Design review of a nanobody against MreC

The target is the cell shape-determining protein MreC from the Microgenomates group, possibly a single domain of it: MKIDLGGSEGVEIGMNLVSENIYVGRVVLVNDRESLVQLPTDPNSRMPVVVKQPGSTGFQARGLLIGKFGGQLVLERVLQEEEIRQGDLVVTSGEEGYLPDLVIGQIKEVVKGTAEIYQQAAVSPLIDYSSLRFVFLVMP

The starting binder is a nanobody (VHH): EVQLVESGGGLVQAGESLRLSCAASGSDIRIYDAGWYRQPPGKQREGVAAIDDLGMPGYAESVKGRFAISKANAKNTVYLQMNSLRPEDTAVYYCKVTVGLTDYWGQGTQVTVSS

Computed backbone of the complex, before any changes:
């Protein structure tokens, strides 16, 4: 996703874009008057996340959120013993330069393997990234 | 950047125990998760145990109740305690550590369990 803000406006690589409490994307390239933003659905996106029950103050699981071709999100690297359920929130963990506690999506379907140490889940984004009108760039 | 040193493998009899160690060295180590994988003779590598940054462990069904993964944060070291070893546990054991979003693998250490 391209934005019409760049280094001339103070944009830096790694800055988060948000809409209220929703994570939108992260700046990955900065030119003078434009920048590229990596969305969670980007096939090259890997993000450290946590899983929370709606309304909870804590989290019950950790994982990596992976973008897939076709705009899909997959939660991977969740330990088999950690509890995740359909409808749970997928939230930024605050690791690796991400702002904490920004919602990305909800678990749509959990996939468990009996011989695996990890489980996976399909995740539905909370927002339609193609319909965004306003986002905030969070300055450090 | 990150280097892993595995130790603790060897030859033991069925029913005995071994403790594997995996020491991570390098600048500014922050472990996202760590784990142990094994490759039995003539088979594909399989997951054995993993532990996350919060200390939550996970195990393959075949080792639950017999193996225990732990970590010592002050030493950047991950351990696998292997109790009640069986001949089917014979494999090369590999440590994997994820620092940031990058996976690092150890060289492997041989564990051989004779009946």
């Amino acid at each position: 996703m391209k934005i019409d803000l760049g280094g001339s406006e103070g944009v830096e690589i790694g800055m988060n874009l948000v809409s209220e409490n929703i994570y939108v994307g992260r700046v990955v390239l900065v030119n003078d008057r434009e920048s590229l933003v990596q969305l969670p659905t980007d096939p090259n996106s890997r993000m450290p996340v946590v899983v929370k029950q709606p309304g909870s103050t804590g989290f019950q699981a950790r994982g990596l959120l992976i973008g897939k071709f076709g705009g899909q999100l997959v939660l991977e690297r969740v330990l088999q013993e950690e509890e995740i359920r359909q409808g749970d929130l997928v939230v930024t963990s605050g690791e690796e330069g991400y702002l904490p506690d920004l919602v990305i999506g909800q678990i749509k379907e959990v996939v468990k393997g009996t011989a695996e140490i990890y489980q996976q889940a399909a995740v539905s984004p909370l927002i339609d990234y193609s319909s965004l009108r306003f986002v905030f760039l969070v300055m450090p | 950047e990150v280097q892993l040193v595995e130790s603790g493998g060897g030859l033991v009899q069925a029913g005995e125990s071994l403790r594997l160690s995996c020491a991570a060295s390098g600048s500014d180590i922050r472990i996202y998760d760590a784990g142990w994988y094994r490759q039995p003779p003539g088979k594909q590598r399989e997951g054995v145990a993993a532990i996350d940054d919060l200390g939550m462990p996970g195990y393959a069904e075949s080792v639950k109740g017999r193996f225990a993964i732990s970590k010592a944060n002050a030493k950047n070291t991950v351990y696998l305690q292997m109790n009640s070893l069986r001949p089917e546990d014979t494999a090369v054991y590999y440590c994997k550590v994820t620092v940031g979003l990058t996976d690092y693998w150890g060289q492997g250490t041989q564990v051989t369990v004779s009946s």

The site spans strands and loops of the target and mixes both charges with nonpolar surface. It offers the basic R46, R62 and R77, the acidic pairs E81/E82 and E95/E96, and the hydrophobic or aromatic P48, F59, L64, L79, I117 and Y118. Numbering runs sequentially along each chain and follows no antibody scheme. Every structure, gain and loss described here is a computational estimate, not a measurement.

At the start, the binder's D33, T98 and D103 converge on target R77, while its Y32 lies against target R62, L64 and E95. Binder CDR2 reaches from target F59 and R62 to L79 and E82, and framework residue K64 forms a salt bridge with target E81.

If G58H in the binder's CDR2 is tested, it is predicted to come out behind the running best, here the starting design. The glycine only grazes target L79 and E81, and with histidine the binder cannot be placed reliably. There may be too little room for a ring here.

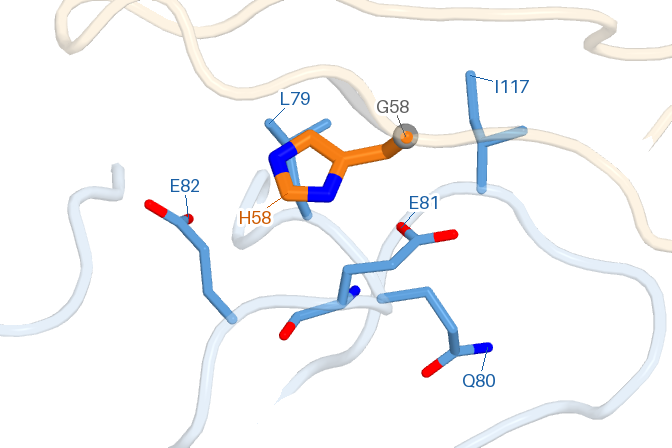
G58H laid onto the earlier design's pose, with the old residue gray, the new one orange and target L79, Q80, E81, E82 and I117 blue. Each close-up shows one of several predicted models, with close polar atoms joined by dashes; only those that persist from model to model count as bonds in the text.

In this binder, the CDR3 change L101F reduces predicted binding. The leucine lightly brushes target R46, P48, L64 and E96, whereas the phenylalanine design has no dependable binding mode. Light contact does not necessarily mean there is space for a larger, stiffer side chain.

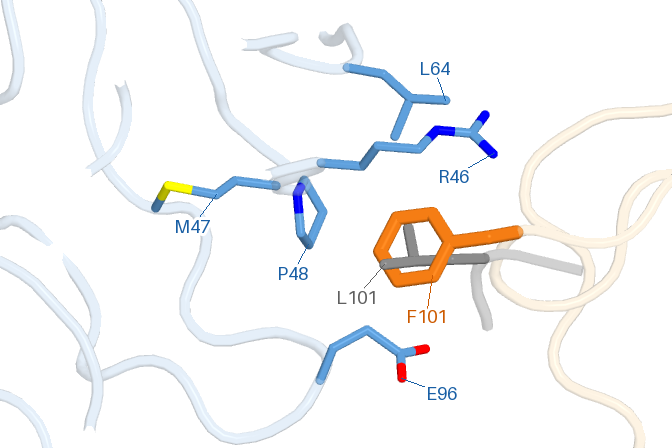
L101F beside target R46, M47, P48, L64 and E96.

According to the prediction, Y32T in CDR1 makes the binder worse at holding the target. The tyrosine rests on target R62, L64 and E95 and hydrogen-bonds to the backbone of G63. With threonine the arrangement of the complex becomes uncertain, probably because so short a side chain cannot span that surface.

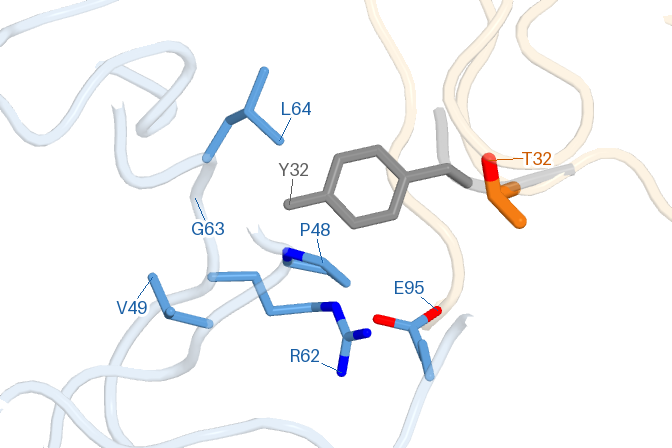
Y32T beside target P48, V49, R62, G63, L64 and E95.

The modelled interaction between the target and the A50L variant suffers. This CDR2 alanine sits just within reach of target L79, I117 and Y118. Leucine matches those neighbors chemically, yet no trustworthy complex emerges, which suggests that size is the limit.

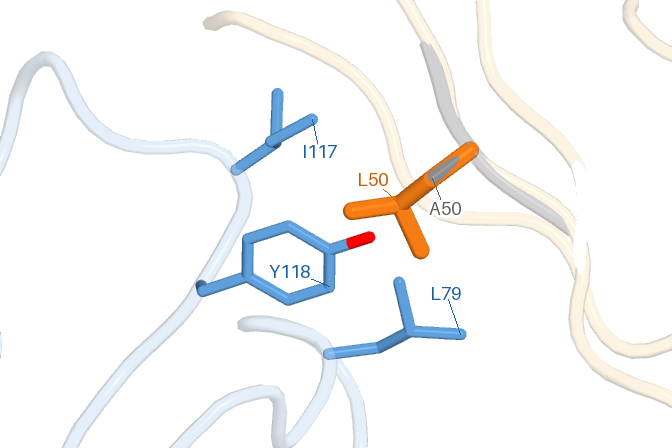
A50L laid onto the earlier design's pose, with target L79, I117 and Y118.

If the binder undergoes R30L in CDR1, its complex with the target is expected to form less readily. The arginine makes only marginal contact with target E95, and the leucine design has no well-defined placement. A positive charge near this acidic loop may be useful even without a close pairing.

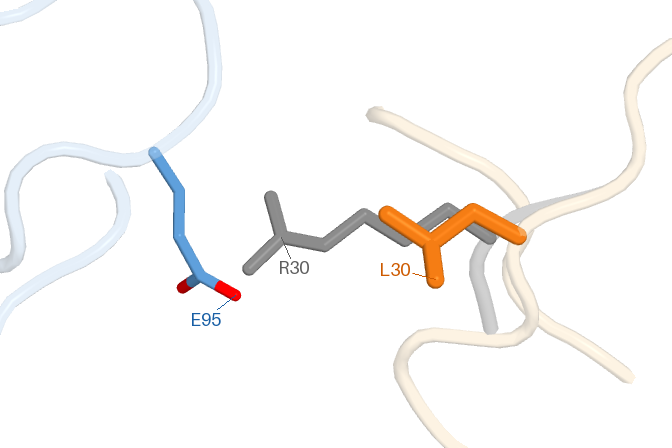
R30L laid onto the earlier design's pose, with target E95.

A design with K96D in CDR3 is predicted to fall behind the running best. Binder K96 sits close to the like-charged target R77, so reversing its charge looks attractive, but the aspartate leaves the binding mode unresolved. One possible reason is that binder D33 and D103 already engage that arginine, and another acid crowds the region with negative charge.

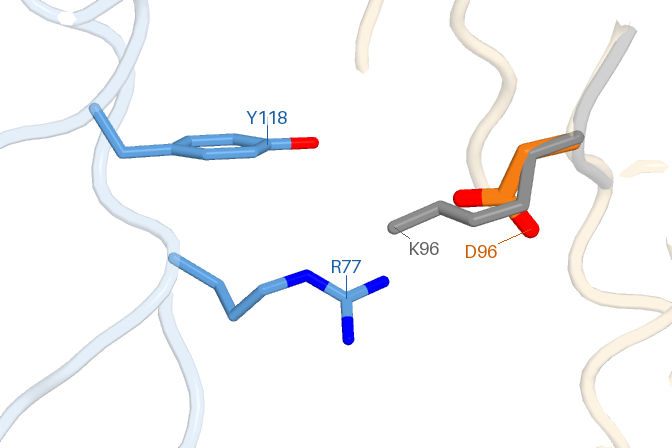
K96D laid onto the earlier design's pose, with target R77 and Y118.

In the binder's CDR2, D52F lowers computed binding. The aspartate lies against target L79, with its charge near that of target E82. Phenylalanine removes the apparent repulsion but gives no reliable complex, and the contacts do not explain why. The starting design remains the running best.

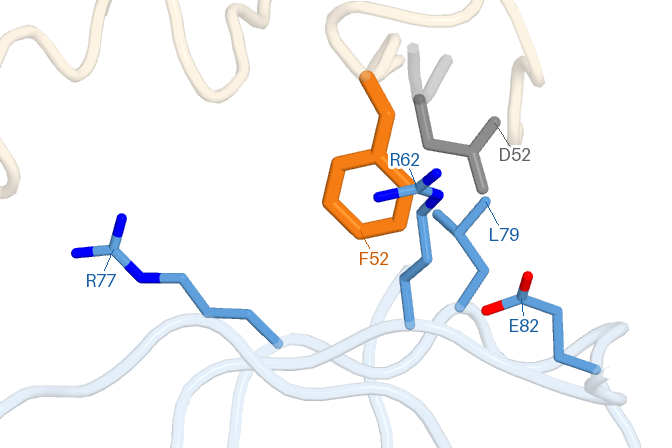
D52F beside target R62, R77, L79 and E82.

The prediction is that G100K in CDR3 makes the binder far better at holding the target. Like the glycine, the lysine only skims target E96, and the visible differences lie elsewhere. Binder L101 settles against target P48 and E96, and binder D103 gains a salt bridge with target R46. Meanwhile, binder D53 loses its bridge to target R62, and binder M56 loses its contact with target E82.

Direct contact by the lysine does not account for so large a gain. It may draw CDR3 toward the acidic loop, or replacing a flexible glycine may favor a better-fitting loop shape. G100K is carried forward.

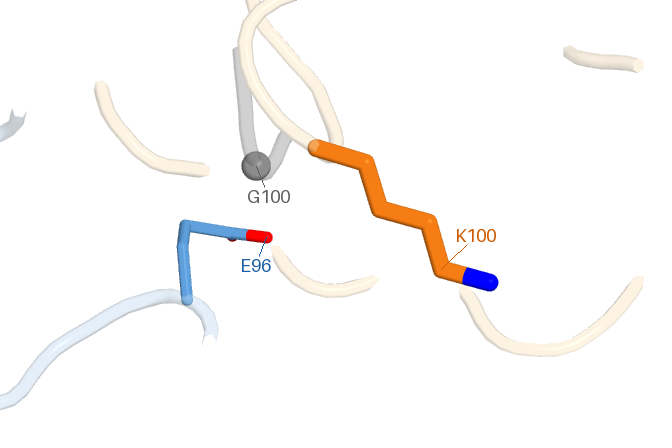
G100K beside target E96.

With L101K added in CDR3, the predicted interaction with the target suffers badly. In the running best, this leucine presses against target P48 and E96 and makes a backbone hydrogen bond to target R46. The lysine design cannot be positioned with confidence, despite the acid nearby. Taken with L101F, this suggests a need for both the shape and the nonpolar character of leucine.

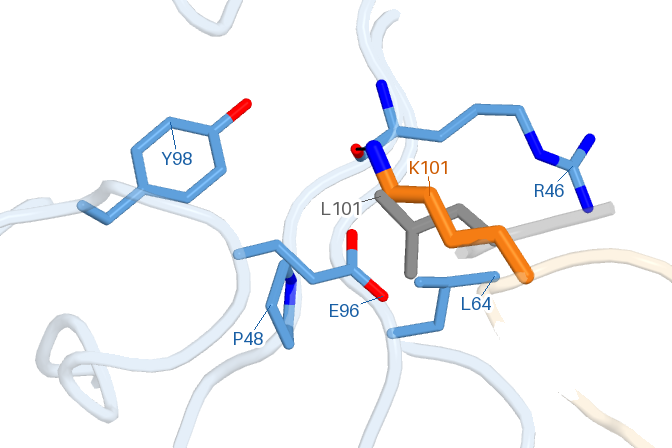
L101K beside target R46, P48, L64, E96 and Y98.

If the binder takes on M56K in CDR2, the complex is expected to form more readily. The methionine leans on target L79, and lysine keeps that contact while adding a salt bridge with target E82. Its long carbon chain and charged tip seem well suited to a boundary between nonpolar and acidic surface.

Elsewhere, binder R30 gains a salt bridge with target E96, and binder D53 recovers its bridge to target R62. Binder Y32 picks up target P48 while giving up its contact with R62 and its hydrogen bond to G63. M56K joins G100K in the running best.

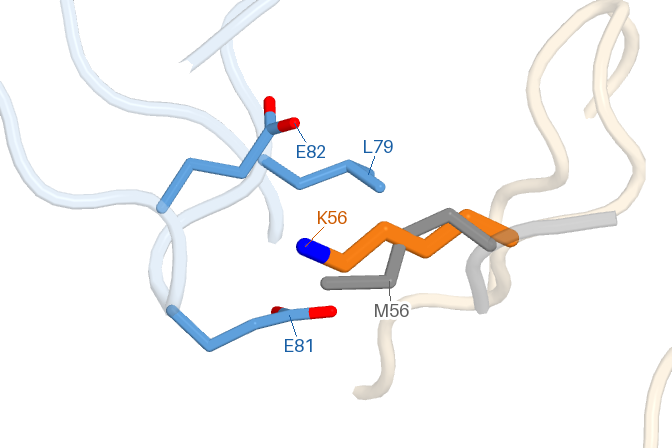
M56K beside target L79, E81 and E82.

By the computed estimate, D53V in CDR2 improves the binder's hold on the target. The aspartate forms a salt bridge with target R62 but also sits near the negative target E95. Valine nestles against both, and binder Y32 gains a hydrogen bond to that same glutamate. Relief from repulsion, together with the new packing, appears to outweigh the lost bridge. D53V is kept as well.

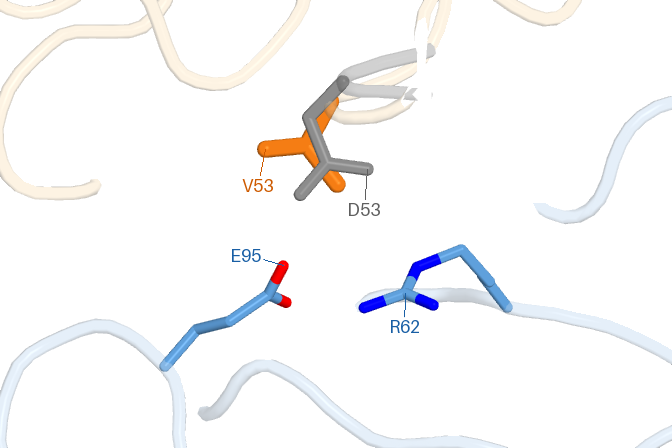
D53V beside target R62 and E95.

The modelled interaction suffers severely in the Y32L variant. In the running best, this CDR1 tyrosine covers target P48, L64 and E95 and hydrogen-bonds to E95. Leucine yields no credible placement. Since neither a small polar residue nor an aliphatic one substitutes, the position probably depends on the ring's breadth, the hydroxyl's reach, or both.

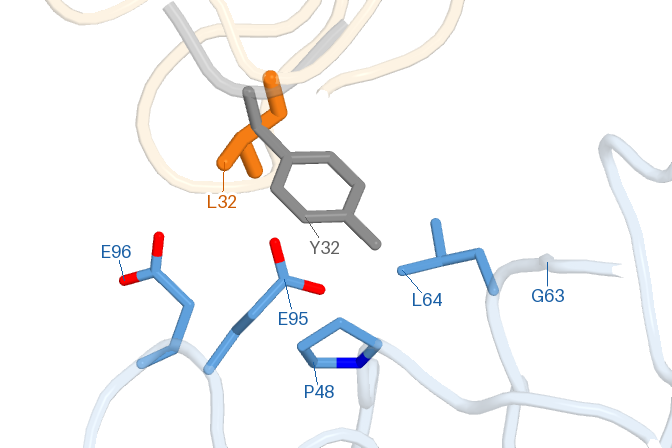
Y32L beside target P48, G63, L64, E95 and E96.

If G58V in CDR2 is tested, it is expected to come out far behind the running best. The glycine now makes only glancing contact with target L79, and valine leaves the complex poorly defined. As with histidine, the cause may be a lack of space, or a backbone shape that glycine adopts more easily.

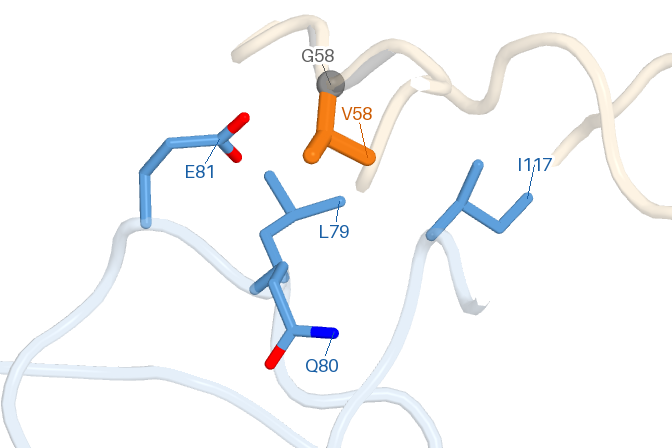
G58V laid onto the earlier design's pose, with target L79, Q80, E81 and I117.

In this binder, the CDR1 change D33Y weakens predicted binding. The aspartate forms a salt bridge with target R77, whereas tyrosine lies against R77 and L64 without pairing charges. The added surface contact apparently does not repay the loss. Unlike binder D53, this acid has no evident charge conflict with the target to relieve.

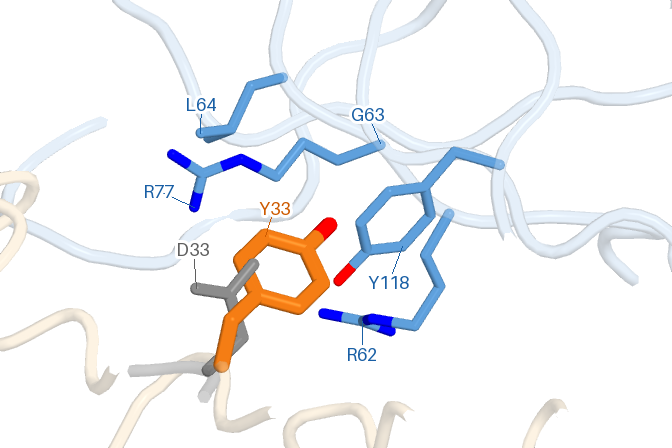
D33Y beside target R62, G63, L64, R77 and Y118.

According to the prediction, V53E in CDR2 loosens the binder's hold on the target. Valine's snug contact with target R62 and E95 is lost, and the glutamate sits near E95 without bridging to R62. Binder Y32 also switches its hydrogen bond from target E95 to the backbone of G63. Both acids tried here trail valine, consistent with repulsion from target E95.

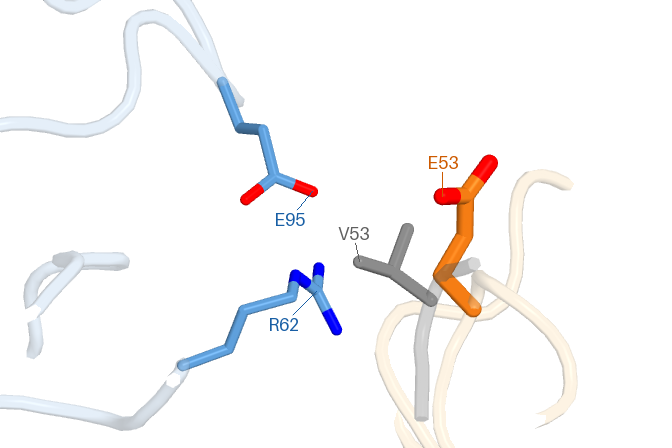
V53E beside target R62 and E95.

The best design overall carries D53V, M56K and G100K, has a confidently modelled interface, and is predicted to bind far better than the start: EVQLVESGGGLVQAGESLRLSCAASGSDIRIYDAGWYRQPPGKQREGVAAIDVLGKPGYAESVKGRFAISKANAKNTVYLQMNSLRPEDTAVYYCKVTVKLTDYWGQGTQVTVSS

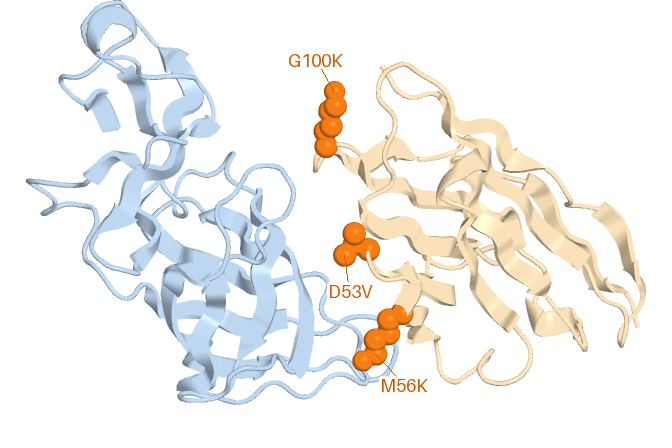
The whole final complex, with the target pale blue, the binder pale orange and the side chains changed by D53V, M56K and G100K as orange spheres.

Against this target, the predictions favor matching charge patch by patch. Binder acids D33 and D103 hold target R77, helped by a hydrogen bond from binder T98, and D103 also reaches target R46. Basic binder residues face the acidic loops, with R30 pairing with target E96, K56 with E82 and K64 with E81. Lysine is also strongly favored over glycine at binder position 100, though its effect seems indirect. Between these charges, the predictions favor tyrosine at binder position 32, leucine at 101, and a neutral valine at 53, where opposite target charges meet.

The predictions argue against added bulk at binder positions 50 and 58, an acid at 53, and trading the charges at 30 or 33 for nonpolar or aromatic surface. They also caution against treating every like-charge neighbor as a flaw, since binder D52 and K96 each fare better than the one replacement tried.